The starting design is a 118-residue nanobody directed at a rhodanese domain-containing protein from Flavobacteriales.

Target sequence: MGNKLGLTIALGVGLFFTSCQTNQVEQVITVDEIQQIIVSLNNVDLVDLSDRSNILIDVRTPEEYAEGHVPGAINLNVKDDNFSKNVAELDSTKNYYIYCRSGVRAKSAEAIMLENNLKSVHTFQDGMLTYKGQIEK

Starting nanobody: QVQLVEYGGGSVQAGGYLRLSCVASGSISSILVMGWYRQAPGKERELVASIFSNGLTLYADSVKGRFTISRDNAKNTVYLQMNSLKPEDTAVYYCAAILRGGFTYSYWGQGTQVTVSS

Folding the sequences together gives this model.
Amino acid sequence: MGNKLGLTIALGVGLFFTSCQTNQVEQVITVDEIQQIIVSLNNVDLVDLSDRSNILIDVRTPEEYAEGHVPGAINLNVKDDNFSKNVAELDSTKNYYIYCRSGVRAKSAEAIMLENNLKSVHTFQDGMLTYKGQIEK
Amino acid sequence: QVQLVEYGGGSVQAGGYLRLSCVASGSISSILVMGWYRQAPGKERELVASIFSNGLTLYADSVKGRFTISRDNAKNTVYLQMNSLKPEDTAVYYCAAILRGGFTYSYWGQGTQVTVSS
Repeated sequence: MGNKLGLTIALGVGLFFTSCQTNQVEQVITVDEIQQIIVSLNNVDLVDLSDRSNILIDVRTPEEYAEGHVPGAINLNVKDDNFSKNVAELDSTKNYYIYCRSGVRAKSAEAIMLENNLKSVHTFQDGMLTYKGQIEK
Repeated sequence: QVQLVEYGGGSVQAGGYLRLSCVASGSISSILVMGWYRQAPGKERELVASIFSNGLTLYADSVKGRFTISRDNAKNTVYLQMNSLKPEDTAVYYCAAILRGGFTYSYWGQGTQVTVSS
């Protein structure tokens, strides 16, 4: 009971990703700070990619991916006409972490992935535009 | 399916020390962030300190330099060492957790009272 109340006062951050929020003007900065850490690609090391149940997906174009991507990411282009089909072939028991250049394409990919019954889909809200970590080619 | 239980609360004089512990049980491999929050009477619950699965820590400005959060993975326990306690630190302290894939705290402990007298 304390968990939902605390979040509601601090938020709208979980819902915030879906609602237009808005911030509220009260002292929510510490909750926002934690959430901004969690949703930033610059903190991708919070995801244990040595665990094979955790899959990092770059949803940008193959050309963007080839120019440089986060180490360990696979490429699944959200703009590909076959994206939904490719998503339907993914193992639904795994945890998917997705990113793009700025967060916009990743949000679209998330919607399609959830529609295809993937239950554990986690979208970074930034992307390669502001990413400062290691690059793999 | 995570349970959090706080220990270590009590009464102490200003300038004193307490160590709180939060023991996690259940599906604990999924925990991404554990943190301590506090709520004084008539106030909103506020973040005190957090520790992330990668070891990153975060502190409220009001406790920096006085409080230290740490983790013992073998015991599934997070500690809050509270030094140089002040009367304004008086509150109920809650442990909370965010699971992997979550963006909000999913689990809260019942709280432990800390009282700091002048």

Residues are numbered sequentially along each chain, not by an antibody scheme. All structures and changes in binding described here are computed, not measured in the lab.

The nanobody sits on a nonpolar, helical patch formed by target I34, I37, I38 and L46. It covers this patch with L32 in CDR1, L47 in the framework, F52, L56 and L58 in CDR2, and I98 and F103 in CDR3. Hydrogen bonds join binder N54 to target D45, binder R100 to the backbone of target L46, and the backbones of binder G101 and F103 to target H122 and Q35, respectively.

## Y105F

What happens when Y105F removes a hydroxyl group from CDR3?

Prediction: A large predicted gain makes this design the current lead. Binder Y105 only grazes target I34, whereas F105 packs against it, plausibly because a ring without the hydroxyl better suits a nonpolar surface. The pose also shifts: binder L47 leaves target I34, binder L58 reaches target I29, and binder D61 forms a backbone-to-backbone hydrogen bond with target Q27.

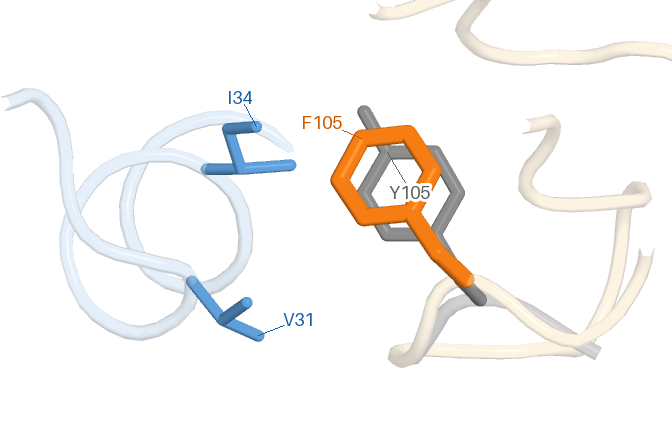
Y105F is shown with the old side chain in gray, the new one in orange, and target V31 and I34 in blue. The close-ups each come from a single predicted structure, whose polar contacts are dashed; some don't hold up in repeat predictions, and the text doesn't count them.

## L58K

How does L58K, a positive charge in CDR2, fare?

Prediction: It comes out behind in the prediction and is not kept. Binder L58 rests on target I29 and I37, but lysine only skims these and target E33. Despite new packing elsewhere, binder L32 and R100 lose their hold on target L46. A charged tip probably fits poorly between isoleucines, even with a glutamate nearby.

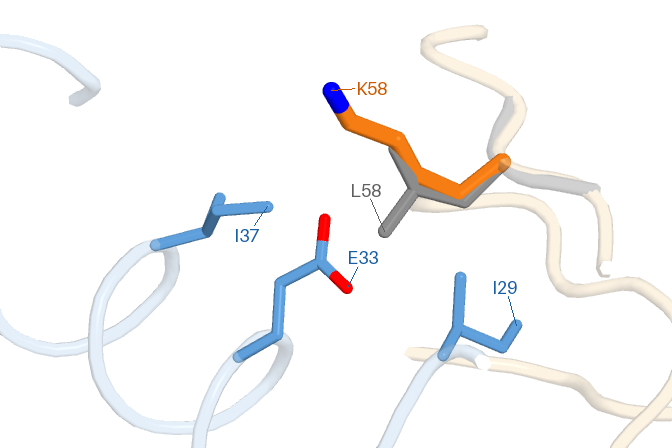
L58K appears beside target I29, E33 and I37, with the old binder laid onto the new pose.

## F52E and F103Y

What if two phenylalanines change together, F52E in CDR2 and F103Y in CDR3?

Prediction: Predicted affinity falls sharply, and the current lead stays. Binder F52 covers target I34, I37 and L46, while binder F103 lies against target Q35, I38 and V39. The mutant takes a different pose, with E52 meeting target I38 and hydrogen bonding to V39, S40 and N43, and Y103 pairing its backbone with target E33 and I34. Putting a charge on the nonpolar patch is a likely cost, though the two mutations cannot be separated.

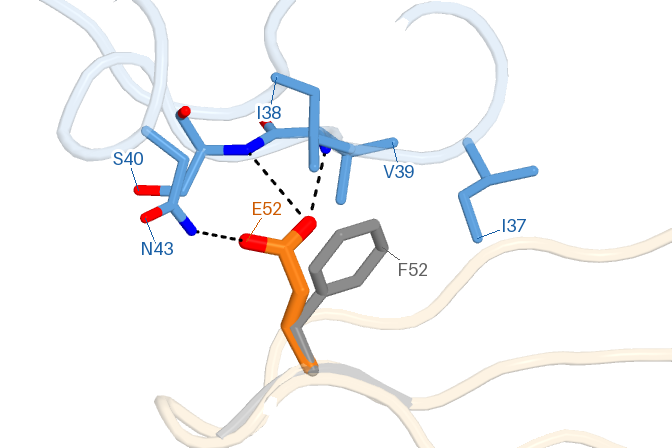
F52E is drawn with target I37, I38, V39, S40 and N43, the old binder overlaid on the new pose.

## V33T

What does V33T, a polar group of similar size, do in CDR1?

Prediction: The result is a predicted loss, so valine remains. Binder V33 lightly touches target I34 and I38, and threonine keeps no consistent contact. In a shifted pose, binder L47 and L58 leave target I29 and the backbone bond to target Q27 disappears, although other contacts form. Even a marginal nonpolar residue may help seat the nanobody.

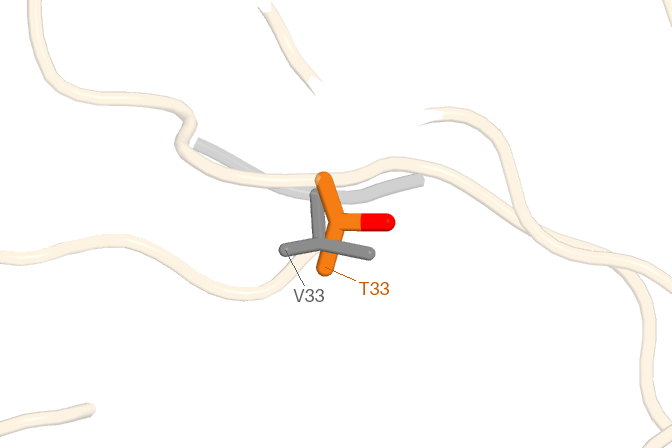
V33T is shown with the old binder laid onto the new pose and no target residue near enough to draw.

## L32T and R100K

How does the design respond to L32T in CDR1 with R100K in CDR3?

Prediction: Predicted affinity falls, and neither mutation is carried forward. Binder L32 spans target I38 and L46, but the shorter threonine reaches only L46. Binder K100 lacks arginine's hydrogen bond to the target L46 backbone and merely brushes target D51, N54 and Y97. Either loss could be responsible.

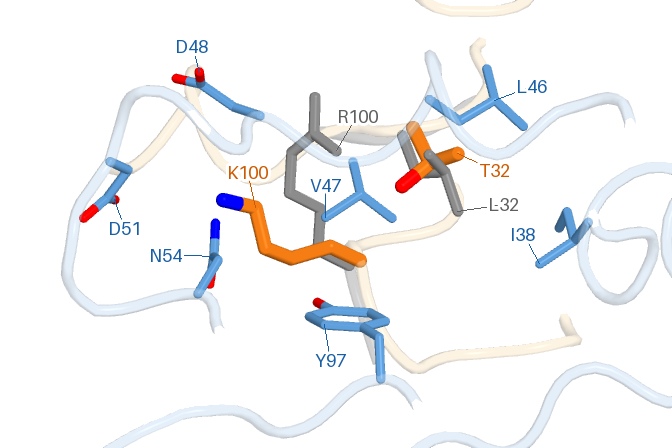
L32T and R100K appear among target residues including I38, L46, D51, N54 and Y97.

## Y59D and F105I

What follows from replacing two rings, with Y59D in CDR2 and F105I in CDR3?

Prediction: The pair comes out behind in the prediction and is dropped. Binder D59 loses tyrosine's faint contact with target I29. Binder I105 gives up the ring's packing on target I34 and only skirts target G6 and V31. The pose shifts, breaking contacts with target I29 and Q27. Isoleucine may lack the necessary reach, but the new charge could also contribute.

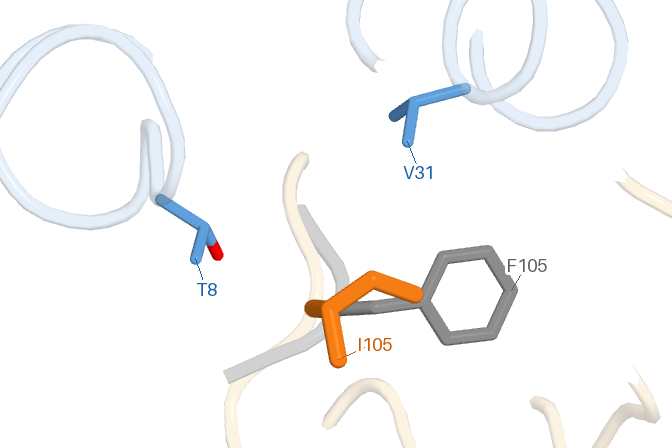
F105I is drawn near target T8 and V31, with the old binder superimposed on the new pose.

## I98M

What is the effect of I98M, a longer, unbranched side chain in CDR3?

Prediction: Predicted affinity rises, and I98M joins Y105F in the current lead. Binder I98 hardly reaches target I34, while methionine settles against it, probably helped by its length and flexibility. The backbone of binder G102 gains a hydrogen bond to target Q35, as binder F103 stops packing on target Q35, I38 and V39.

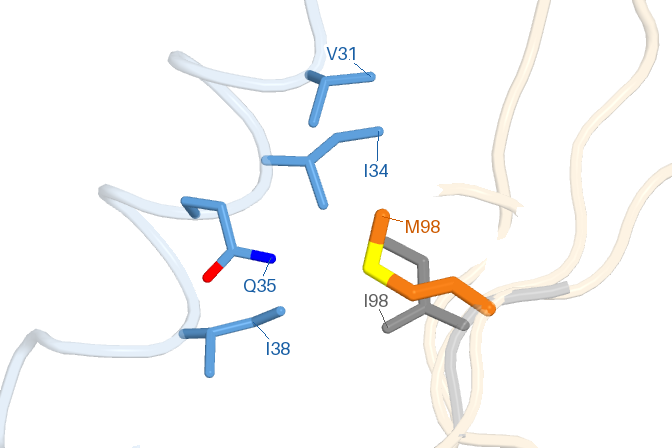
I98M is shown with target V31, I34, Q35 and I38.

## N54M and L58Y

How do N54M and L58Y work together in CDR2?

Prediction: They bring a large predicted loss, leaving the current lead unchanged. In the lead, binder N54 hydrogen bonds to target D45, and binder L58 fits against target I29, E33 and I37. The mutant cannot be placed reliably, so its contacts offer no explanation. Methionine cannot replace asparagine's hydrogen bond and tyrosine may be too bulky, but both reasons are inferences.

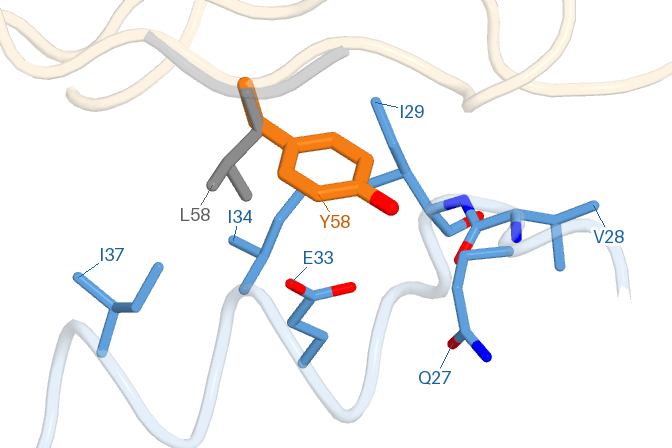
L58Y is laid onto the earlier design's pose, near target residues including Q27, I29, E33 and I37.

## L58I

Does moving a side-chain branch in CDR2 with L58I matter?

Prediction: Predicted affinity is about level, and the current lead keeps leucine. Binder I58 still packs against target I29 and I37, exchanging target E33 for I34. Either aliphatic shape seems to serve here.

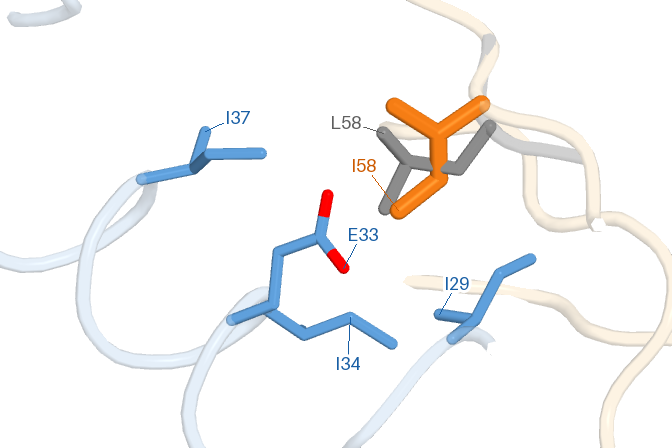
L58I appears with target I29, E33, I34 and I37.

## L58K with M98 present

What does L58K do now that the current lead carries M98?

Prediction: It comes out far behind in the prediction and is discarded. Binder K58 retains packing on target I29 but loses leucine's contacts with target E33 and I37. Some contacts form elsewhere, but hydrogen bonds to target E26 and Q35 go, as does binder L32's packing on target L46. Both lysine designs suggest that this position prefers an uncharged, nonpolar group.

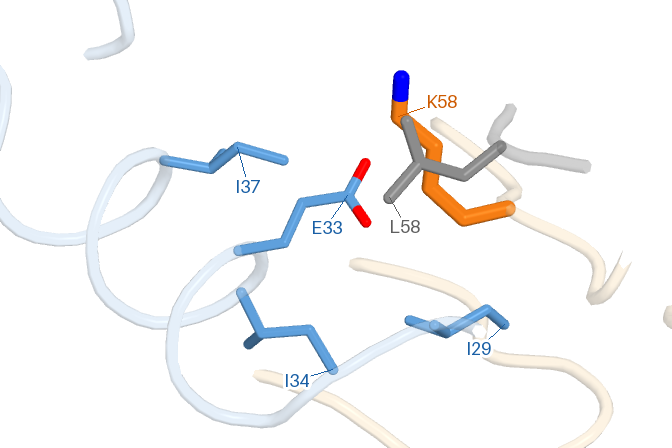
L58K is drawn alongside target I29, E33, I34 and I37.

## L58I and G102K

What happens when L58I is paired with G102K in CDR3?

Prediction: Predicted affinity falls steeply, so the current lead stands. Binder K102 has no stable target contact, and glycine's backbone bond to target Q35 is lost. As the pose shifts, binder I58 misses target I29 and binder F105 leaves target V31. Since L58I alone changes little, G102K is the likelier cause, perhaps because the loop needs glycine's small size or flexibility.

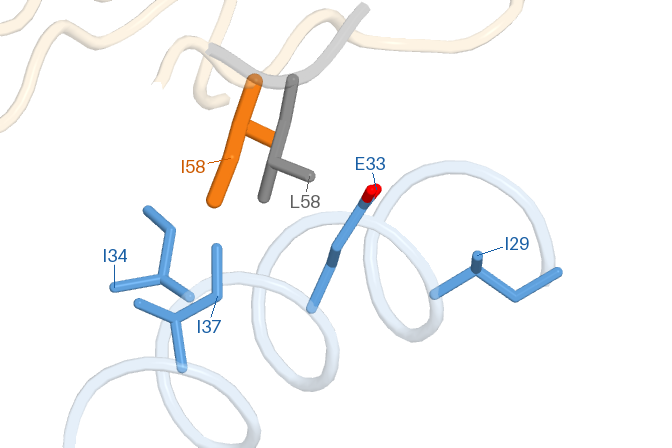
L58I from this pair is shown with target I29, E33, I34 and I37.

## F105A

What comes of F105A, which trims a CDR3 ring to a methyl group?

Prediction: The predicted loss is large, and phenylalanine stays. Binder F105 lies against target V31 and I34, while the alanine design has no dependable pose. Together with the tyrosine and isoleucine designs, this suggests that the site favors a large, fully nonpolar ring.

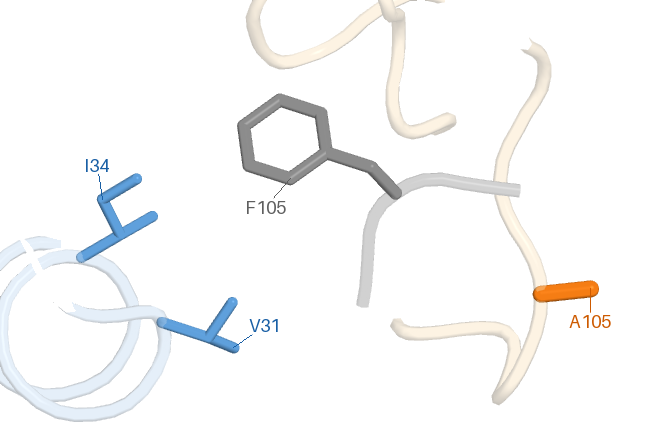
F105A is overlaid on the earlier design's pose, beside target V31 and I34.

## L32I and F103K

How does L32I in CDR1 fare alongside F103K in CDR3?

Prediction: This design comes out ahead in the prediction and becomes the current lead. Binder I32 covers target I38 and L46 as leucine does, and binder K103, like the phenylalanine it replaces, only grazes target V31 and Q35. Binder S53 gains a hydrogen bond to the target L46 backbone, while binder S62 loses its bond to target E26. These contacts do not clearly explain the gain, and neither mutation can take sole credit.

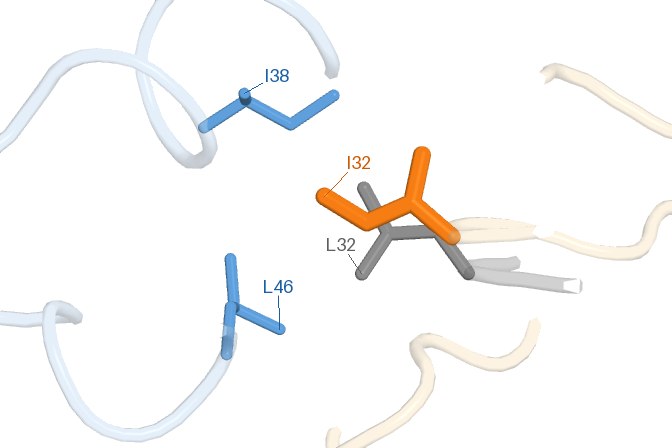
L32I appears next to target I38 and L46.

## F52I and Y59I

What if F52I and Y59I turn two CDR2 rings into isoleucines?

Prediction: There is a predicted loss, and both are set aside. Binder I52 keeps target I37 and L46 but loses the ring's contacts with target I34 and I38. Binder position 59 stays at the fringe of target I29, while binder S53, N54 and L56 each give up an interaction. Reduced coverage at position 52 is a plausible cause, though it is not tested alone.

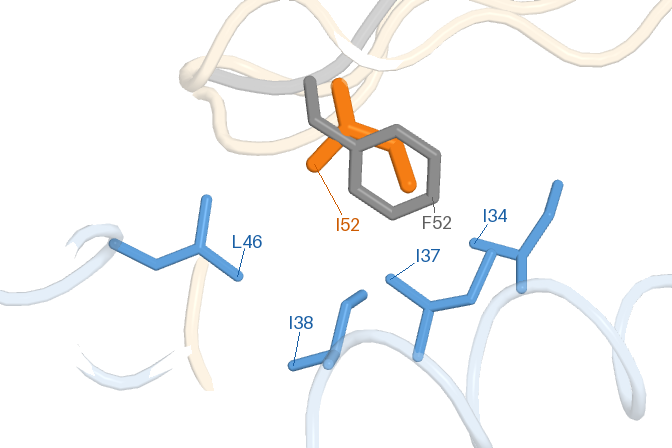
F52I is drawn with target I34, I37, I38 and L46.

## S50V and S53V

What results when S50V and S53V make two small CDR2 residues nonpolar?

Prediction: Predicted affinity rises, and both enter the current lead. Binder V50 packs against target I29, which serine scarcely touches. Binder V53 trades serine's hydrogen bond to the target L46 backbone for packing on that residue, and binder V33 loses its packing on target I34. The pair probably extends the nonpolar interface, but each mutation's share is unknown.

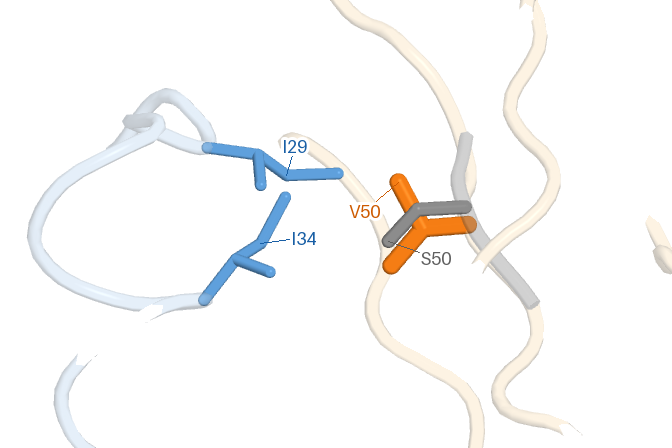
S50V is shown beside target I29 and I34.

## The overall best design

The best design carries L32I, S50V, S53V, I98M, F103K and Y105F. It comes out far ahead of the start in the prediction, with a confidently modelled interface.

Final nanobody: QVQLVEYGGGSVQAGGYLRLSCVASGSISSIIVMGWYRQAPGKERELVAVIFVNGLTLYADSVKGRFTISRDNAKNTVYLQMNSLKPEDTAVYYCAAMLRGGKTFSYWGQGTQVTVSS

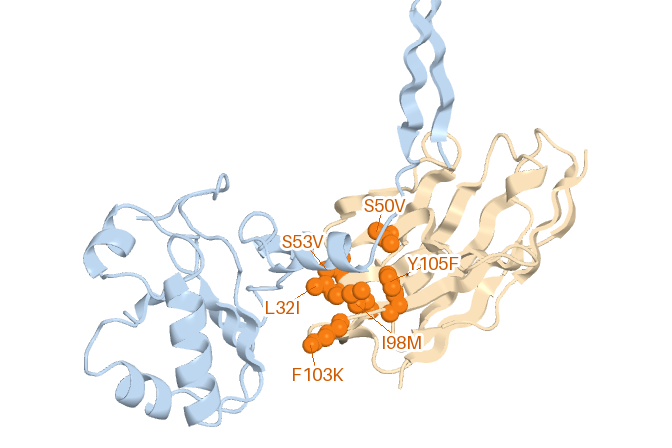
The whole final complex shows the target in pale blue and the binder in pale orange, with side chains that differ from the start as orange spheres.

## What does this target want from a binder?

The predictions favor broad nonpolar coverage of target I29, V31, I34, I37, I38 and L46. On the binder, that means phenylalanine at 52 and 105, methionine at 98 to reach target I34, and leucine or isoleucine at 32 and 58. Valines at 50 and 53 are favored as a pair, and lysine is accommodated at the peripheral position 103 alongside I32.

Around this core, the favored design keeps hydrogen bonds from binder N54, D61, R100 and G102 to target D45, Q27, L46 and Q35, respectively. The predictions argue against lysine at binder position 58, threonine at 33 and a small side chain at 105. With less certainty, because the evidence comes from paired mutations, they also disfavor replacing the ring at 52 or the glycine at 102.